The target is the bacterial large ribosomal subunit protein uL18.

Target sequence: MKRETLFDRRKRRTRANLRNRSDRKPRVSVFRSNNHIYAQIIDDKVGRTLASASSLDQELSEKLNKSGNREAATEVGKLLAERAVGAGITKVIFDRGGYRFHGRVKALADGAREGGLSF

Starting binder sequence: SRLEEEEEEFRAMLNFVKDILEGLREMLASGQISEKGFEEGKEELEDFKRREIEAFEEFLRELNQ

A model of the two together, with the target as the first chain:
Amino acid sequence: MKRETLFDRRKRRTRANLRNRSDRKPRVSVFRSNNHIYAQIIDDKVGRTLASASSLDQELSEKLNKSGNREAATEVGKLLAERAVGAGITKVIFDRGGYRFHGRVKALADGAREGGLSF
Amino acid sequence: SRLEEEEEEFRAMLNFVKDILEGLREMLASGQISEKGFEEGKEELEDFKRREIEAFEEFLRELNQ
């Protein structure tokens, strides 16, 4: 019987979630690093990014003391939604990308809903 | 097969990395982030990709045992 390590279980779970693509609605794709959080809305039908936001955005630099916490994630979510709504996009699929739905990812999602995205 | 599933997931990871990098390029071009911010984001993304490649290579070594 093959022994599966904790590393293997973590990688399998992460990779399965990274395969979440949609032909019906634009999807929110999130990349979380130790220092920053990045989000974009992708139209998989044409392979284009429709809107994007990150904790590196200069528009957010004056509001944020830290770029990698929950407060930053919330503001990134709000900014993403504002840009998306301005481009006529409101209904999306939220792709957690293999991250657990808590902390920064949840905060981003909450901010995005507050800013006008529906998912 | 398990090999086919892992290869498909590896391809999905590469597409994910490509999507994020293109988003960073667009943010830089539009002035949303600075060149320093772009390089920092790119470095973090490359670190993620490196770790995923290592995981896939470990899988292949285990498969061949």
């Amino acid at each position: 019987m093959k022994r599966e390590t904790l590393f293997d279980r973590r990688k399998r779970r992460t990779r399965a979630n990274l395969r979440n693509r949609s032909d019906r609605k634009p999807r929110v794709s999130v990349f979380r690093s130790n220092n920053h959080i990045y989000a974009q809305i992708i139209d998989d039908k044409v392979g284009r990014t429709l809107a994007s936001a990150s904790s590196l955005d200069q528009e957010l630099s004056e509001k944020l003391n830290k770029s990698g916490n929950r407060e930053a994630a919330t503001e990134v979510g709000k900014l993403l939604a504002e840009r998306a709504v301005g481009a006529g996009i409101t209904k999306v699929i939220f792709d957690r990308g293999g991250y657990r739905f808590h902390g920064r990812v949840k905060a981003l999602a909450d901010g995005a809903r507050e800013g006008g995205l529906s998912f | 097969s398990r090999l086919e599933e892992e290869e498909e997931e590896f391809r999905a990871m590469l597409n994910f990395v490509k999507d994020i990098l293109e988003g960073l390029r667009e943010m830089l071009a539009s002035g949303q982030i600075s060149e320093k911010g772009f390089e920092e984001g790119k470095e973090e993304l490359e670190d993620f990709k490196r770790r995923e490649i290592e995981a896939f290579e470990e899988f292949l070594r285990e498969l061949n045992q």

All structures and binding outcomes described here come from computation, and none has been measured.

## Mutant 1: position 19

The substitution p.Asp19Glu, in the binder's first helix, is predicted to be advantageous. Aspartate forms salt bridges with target Arg21 and Arg27. Glutamate keeps the Arg27 bridge, the backbone hydrogen bond to target Gln40 and the contact with Ile42, and gains a hydrogen bond to Ser29. Its extra reach may compensate for losing Arg21 and approaching the target's acidic Asp44. This mutant becomes the working design.

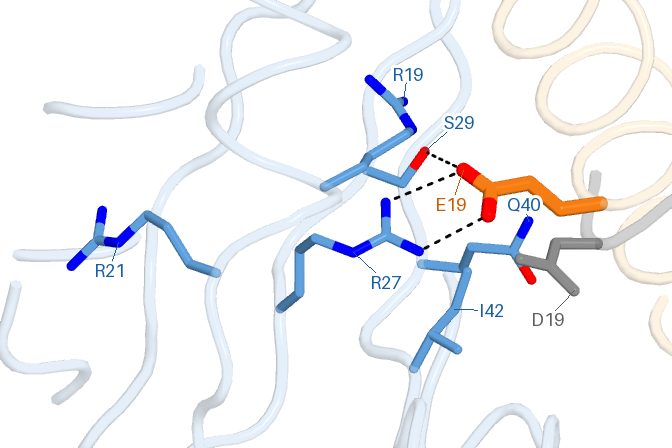
The p.Asp19Glu site, with the old side chain in gray, the new one in orange, and target residues including Arg21, Arg27 and Ser29 in blue. The close-ups each come from a single predicted structure, whose polar contacts are dashed; the text counts only contacts that most of the models share.

## Mutant 2: position 44

With p.Glu44Leu, in the second helix, predicted binding is sharply reduced. The glutamate hydrogen-bonds to target Ser33, Asn35 and Tyr38, whereas the mutant cannot be placed reliably on the target. A leucine side chain offers no hydrogen bonds, which suggests that this polar network helps anchor the binder. Glu44 stays.

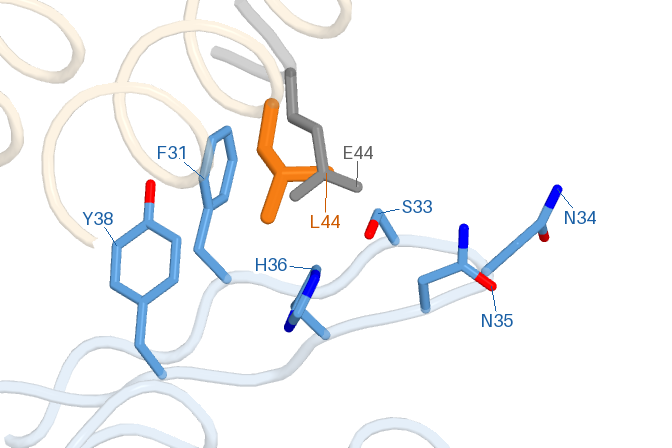
The p.Glu44Leu site beside target Ser33, Asn35 and Tyr38.

## Mutant 3: position 45

The neighbouring substitution p.Leu45Tyr is predicted to be highly damaging. Leucine rests against target Phe31, and tyrosine reaches both Phe31 and Tyr38. However, binder Ile20 loses Phe31, and binder Glu19 and Glu44 lose hydrogen bonds to target Ser29 and the Asn35 backbone, respectively. The larger ring probably crowds its neighbours, and leucine is retained.

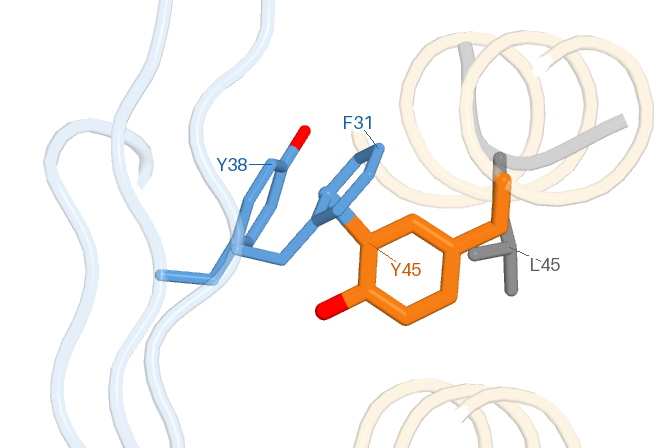
The p.Leu45Tyr site with target Phe31 and Tyr38.

## Mutant 4: positions 23 and 33

A mutant combining p.Gly23Arg and p.Ile33Thr underperforms badly in silico. In the working design, Gly23 of the first helix only grazes target Gln40, while Ile33 in the connecting loop lies against target Leu56. The mutant yields no dependable binding mode. Arginine may not fit where glycine sat, or threonine may be too polar for Leu56, but the effects cannot be separated. Both are discarded.

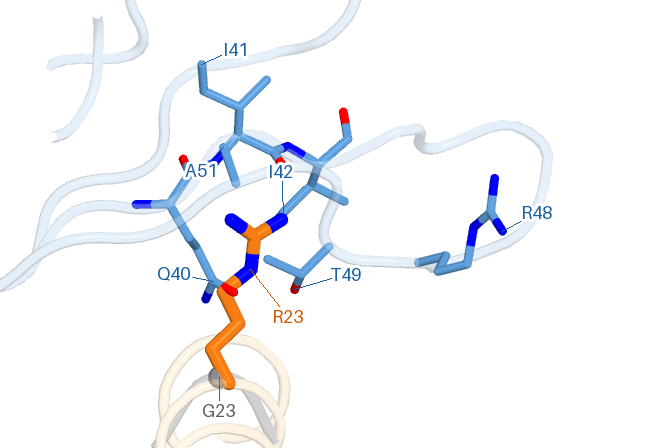
The p.Gly23Arg substitution overlaid on the earlier design's pose, near target Gln40, Ile42 and Thr49.

## Mutant 5: positions 19, 20 and 34

The binder carrying p.Glu19Tyr, p.Ile20Met and p.Ser34Asp is expected to be a weaker binder. Tyrosine gives up the links to target Arg27 and Ser29 while touching Ile42 and Gly47. Methionine extends beyond target Phe31 to Ser29, Val30 and Gln40, and the loop aspartate hydrogen-bonds to target Gln58. The binder shifts, and its Gln32 releases target Asp57. The new contacts may not repay the lost polar ones, and none of the substitutions is kept.

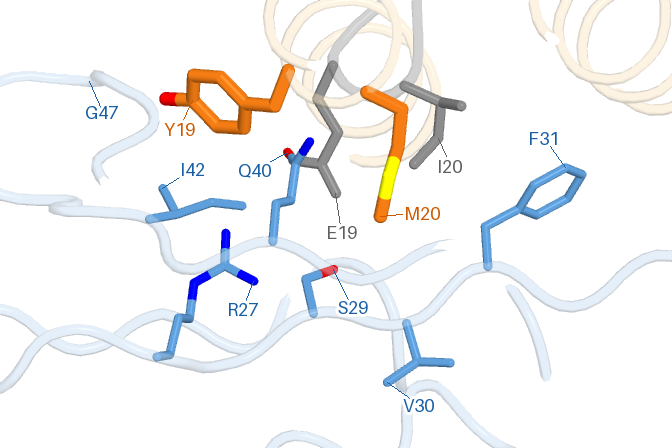
The p.Glu19Tyr and p.Ile20Met sites with target Arg27, Ser29, Phe31, Gln40 and Ile42.

## Mutant 6: positions 44 and 52

Together, p.Glu44Lys and p.Glu52Asp are predicted to be very harmful. No reliable complex emerges. Binder Glu52 has no persistent target contact, so the likelier cause is position 44, where a hydrogen-bond donor replaces the carboxylate that accepts bonds from target Ser33, Asn35 and Tyr38. The working design stands.

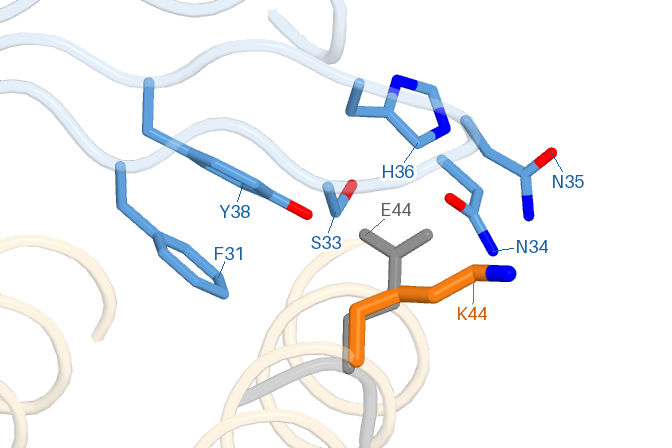
The p.Glu44Lys substitution superimposed on the earlier design's pose, near target Ser33, Asn35 and Tyr38.

## Mutant 7: positions 6, 19 and 20

Predicted binding falls steeply with p.Glu6Arg, p.Glu19Asp and p.Ile20Lys. Binder position 6 makes no lasting contact before or after. In a shifted pose, the restored aspartate lacks glutamate's links to target Arg27 and Ser29, while lysine hydrogen-bonds to target Ser29 and Gln40. Burying a charge beside target Val30 and Phe31 may cost more than those bonds return, although no substitution is isolated. All are rejected.

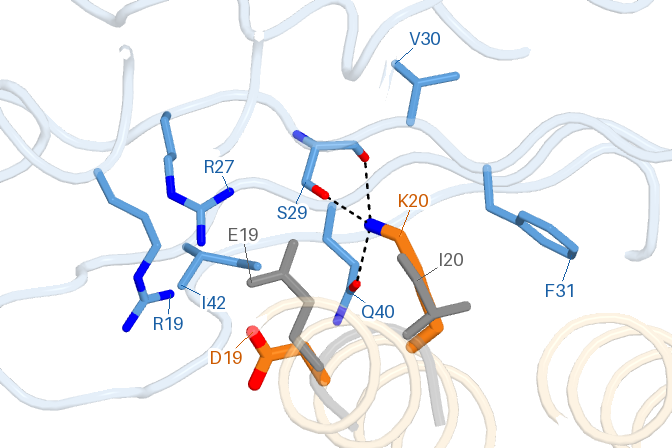
The p.Glu19Asp and p.Ile20Lys sites with target Arg27, Ser29, Phe31 and Gln40.

## Mutant 8: positions 20 and 44

The pair p.Ile20Val and p.Glu44Gln is expected to give a much weaker binder. Valine preserves isoleucine's contact with target Phe31. Glutamine still bonds to target Ser33 but loses Asn35 and Tyr38. This points to a need for the carboxylate itself, since the amide is similar in size, though valine may contribute. Neither is adopted.

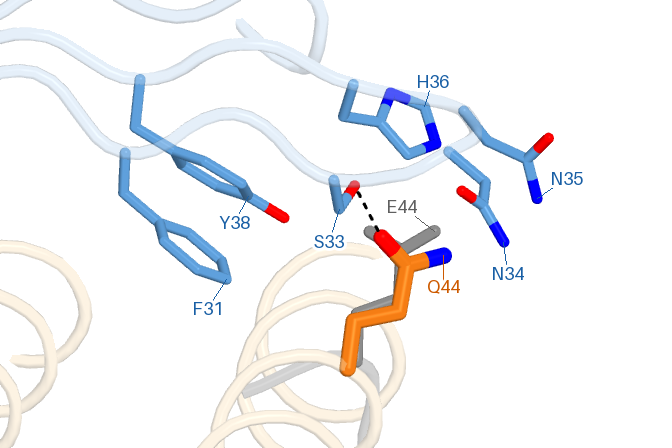
The p.Glu44Gln site facing target Ser33, Asn35 and Tyr38.

## Mutant 9: position 33

In the loop, p.Ile33Val underperforms in silico. Both side chains meet target Leu56, and the only contact lost is the distant hydrogen bond between binder Glu19 and target Ser29. The shorter valine may fill the space less well, but the contacts do not settle this. Isoleucine remains.

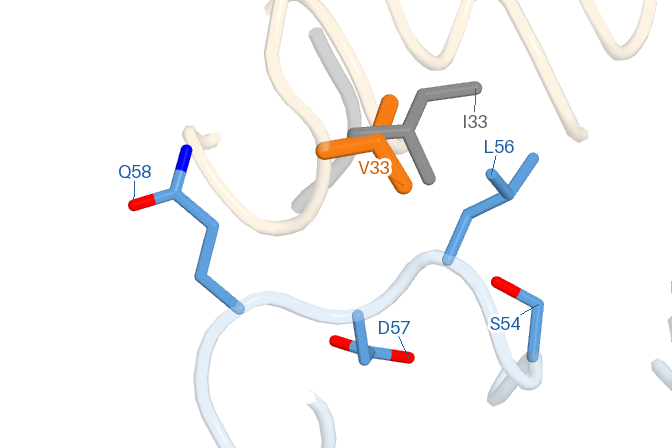
The p.Ile33Val site near target Ser54, Leu56 and Gln58.

## Mutant 10: positions 3, 6 and 16

Introducing p.Leu3Glu, p.Glu6Phe and p.Phe16Asp into the first helix is predicted to be damaging. Position 3 stays clear of the target, while the new Phe6 meets target Leu6 and Phe7. Asp16 trades phenylalanine's contacts with target Val30 and Phe31 for a salt bridge to Arg13. The pose moves, bringing binder Glu5 to target Phe7 and binder Glu9 to Arg10. These gains may not offset placing a charge near a hydrophobic patch. The mutant is set aside.

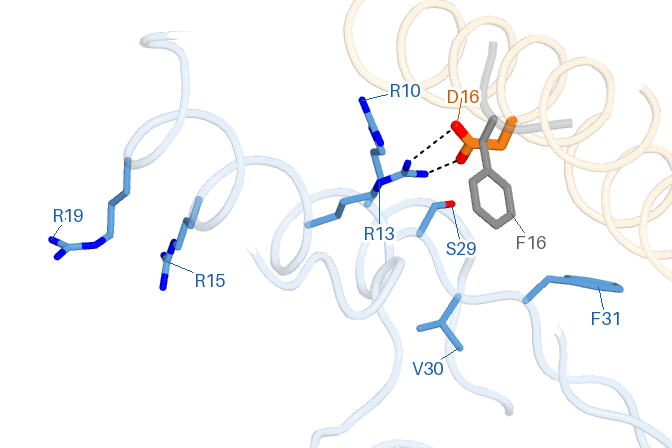
The p.Phe16Asp site with target Arg13, Val30 and Phe31.

## Mutant 11: positions 32 and 41

The combination of p.Gln32Lys and p.Gly41Leu outperforms the working design in silico. In the loop, lysine loses glutamine's hydrogen bonds to target Ser52 and Asp57 but keeps the backbone pairing with Gln58 and the contact with Arg83. In the second helix, glycine hardly reaches target Tyr38 and Leu56, whereas leucine nestles against His36 and Leu56.

Binder Met27 also gains target Ala53 and binder Glu44 gains Phe31, although the hydrogen bonds to target Ser29 and the Asn35 backbone lapse. Filling a gap with leucine is a plausible explanation, but neither substitution is tested alone. Both enter the working design.

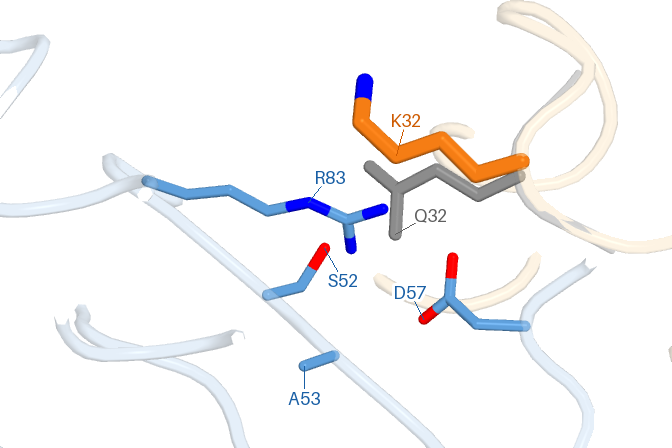
The p.Gln32Lys site with target Ser52, Asp57 and Arg83.

## Mutant 12: positions 41 and 44

With p.Leu41Asn and p.Glu44Asp, predicted binding is greatly reduced. The mutant has no trustworthy placement on the target. Asparagine removes the hydrophobic side chain that meets target His36 and Leu56, and aspartate, despite retaining the charge, may be too short to reach target Ser33 and Asn35. Either could be responsible, and neither is retained.

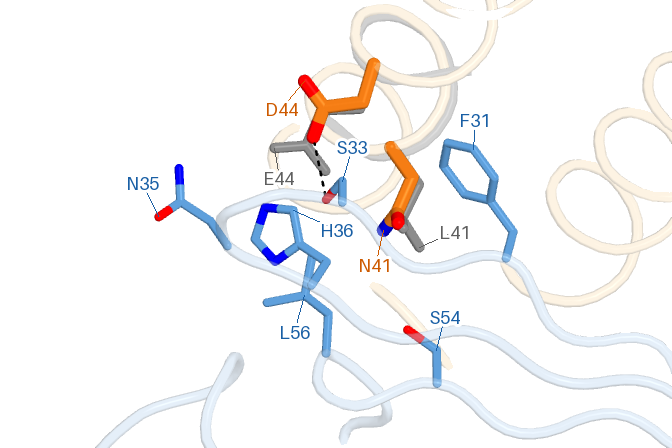
The p.Leu41Asn and p.Glu44Asp sites with target Ser33, Asn35, His36 and Leu56.

## Mutant 13: position 16

The substitution p.Phe16His is predicted to be tolerated, with little change overall. Histidine exchanges contacts with target Val30 and Phe31 for a hydrogen bond to Ser29. A polar ring that finds a partner can apparently stand in for a hydrophobic one here. Without a clear gain, Phe16 stays.

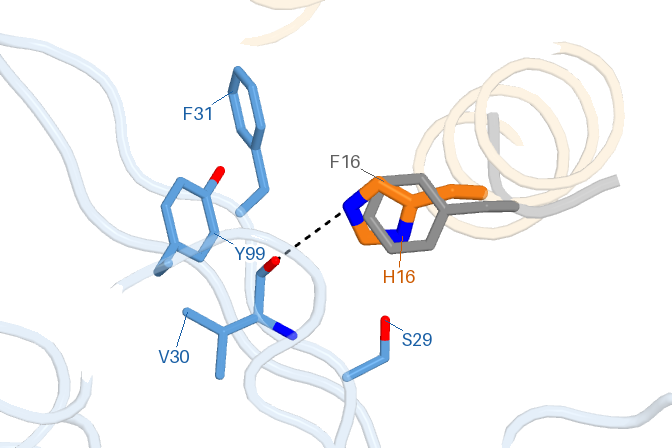
The p.Phe16His site beside target Ser29, Val30 and Phe31.

## Mutant 14: position 62

Near the binder's C terminus, p.Glu62Asp is predicted to be harmless but brings no benefit. Neither residue engages the target consistently, so shortening the side chain while preserving its charge probably leaves the interface alone. It is not carried forward.

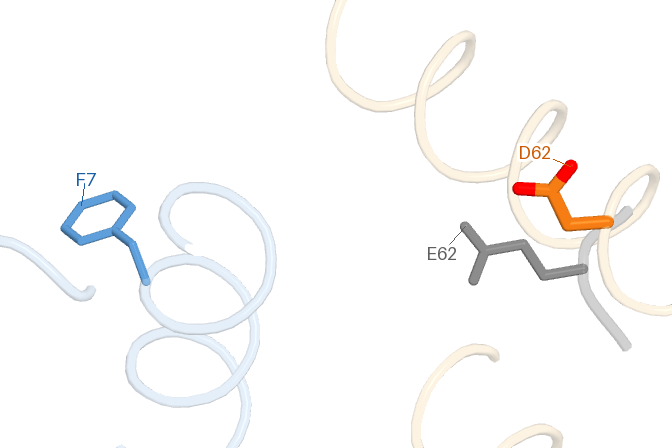
The p.Glu62Asp site, drawn with target Phe7.

## Mutant 15: positions 40 and 44

A mutant bearing p.Glu40Phe and p.Glu44Ser underperforms by a wide margin in silico. Phenylalanine forfeits the hydrogen bond to target His36 and only brushes Leu56. Serine still touches target Phe31 but no longer bonds to Ser33 or Asn35. A new salt bridge between binder Glu52 and target Arg13 appears insufficient to replace the lost hold on this target loop. Both glutamates remain.

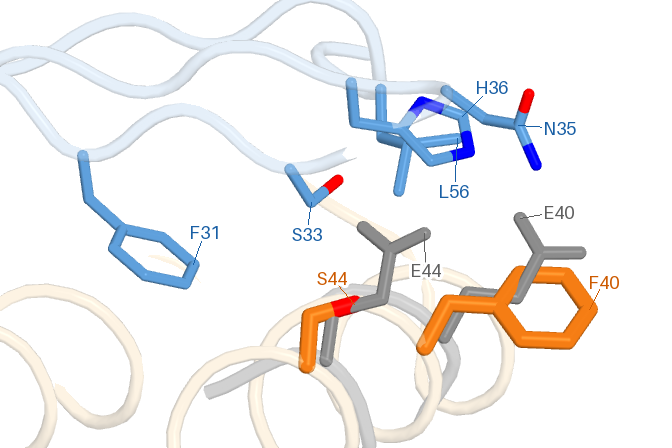
The p.Glu40Phe and p.Glu44Ser sites with target Ser33, Asn35, His36 and Leu56.

## Mutant 16: position 48

In the second helix, p.Phe48Ile is expected to produce a far weaker binder. Both residues contact target Phe31, though binder Glu44 loses its own contact with that ring. So small a change in contacts hardly explains the drop, but a flat aromatic side chain may cover Phe31 better than a branched one. Phe48 is kept.

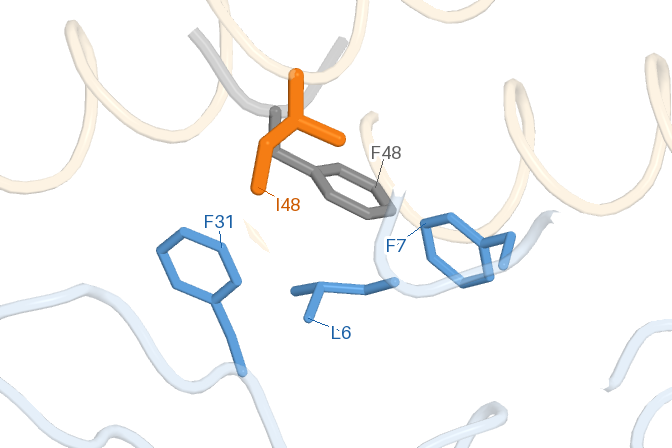
The p.Phe48Ile site with target Leu6, Phe7 and Phe31.

## Mutant 17: positions 6 and 58

Predicted binding is essentially unchanged by p.Glu6Asp and p.Glu58Asp. Binder Glu6 has by now formed a salt bridge with target Arg10, which the shorter aspartate loses, while binder position 58 makes no regular contact in either form. This peripheral bridge seems to contribute little. The working design is left as it is.

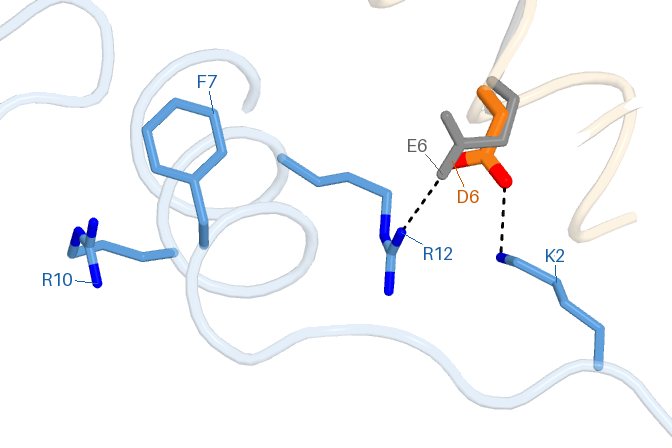
The p.Glu6Asp site near target Phe7 and Arg10.

## Mutant 18: positions 9, 20 and 24

The first-helix substitutions p.Glu9Ala, p.Ile20Thr and p.Leu24Ile are together predicted to be helpful. Alanine gives up a hydrogen bond to target Thr14 and sits against Arg10. Threonine retains target Phe31 and Tyr38 but loses Gln40, and Ile24 meets Tyr38 as leucine did. Binder Glu6 gains target Phe7, and binder Met27 gains Ser54. Smaller side chains at positions 9 and 20 may let the helix settle more closely, though no single substitution can be credited. All are carried forward.

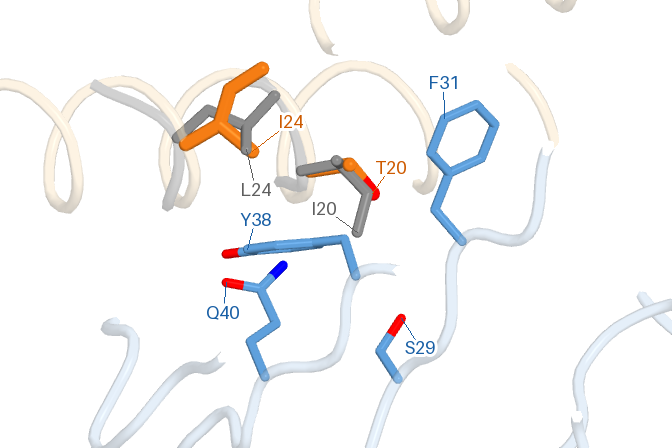
The p.Ile20Thr and p.Leu24Ile sites with target Phe31, Tyr38 and Gln40.

## The resulting design and the target's preferences

Mutant 18 is the best design overall, carrying p.Glu9Ala, p.Asp19Glu, p.Ile20Thr, p.Leu24Ile, p.Gln32Lys and p.Gly41Leu. Its interface is modelled with confidence, and it is expected to be a much stronger binder than the starting design.

Final binder sequence: SRLEEEEEAFRAMLNFVKETLEGIREMLASGKISEKGFEELKEELEDFKRREIEAFEEFLRELNQ

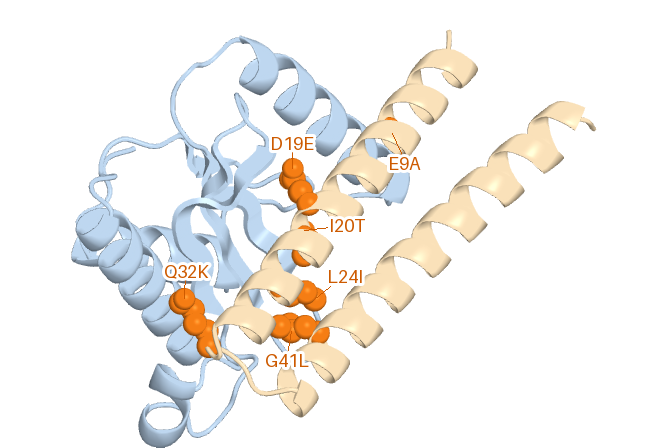
The whole final complex, with the target in pale blue, the binder in pale orange and the side chains that differ from the start as orange spheres.

The predictions favor close packing around target Phe31 and Tyr38. On the binder, this means an aromatic ring at position 48, leucine at 45, and phenylalanine or histidine at 16. Compact Thr20 and Ile24 suit this surface, at least in combination with Ala9. Binder Ile33 and Leu41 supply hydrophobic contacts to target Leu56, Met27 covers the strand from target Ser52 to Ser54, and the backbone at binder position 32 pairs with target Gln58.

They also favor glutamates around that patch. Binder Glu44 bonds to target Ser33 and Asn35, and every mutant replacing it fares far worse in silico, although only leucine is tested alone. Binder Glu19 pairs with target Arg27, and Glu40 bonds to target His36, though its separate contribution is unknown.

The computed results argue against replacing Glu44, enlarging Leu45 to tyrosine, or shrinking Phe48 or Ile33. Less firmly, because other substitutions accompany them, they discourage charges at binder positions 16 and 20 and a bulky residue at 23. Shortening the acidic side chains at binder positions 6, 58 and 62 makes little predicted difference.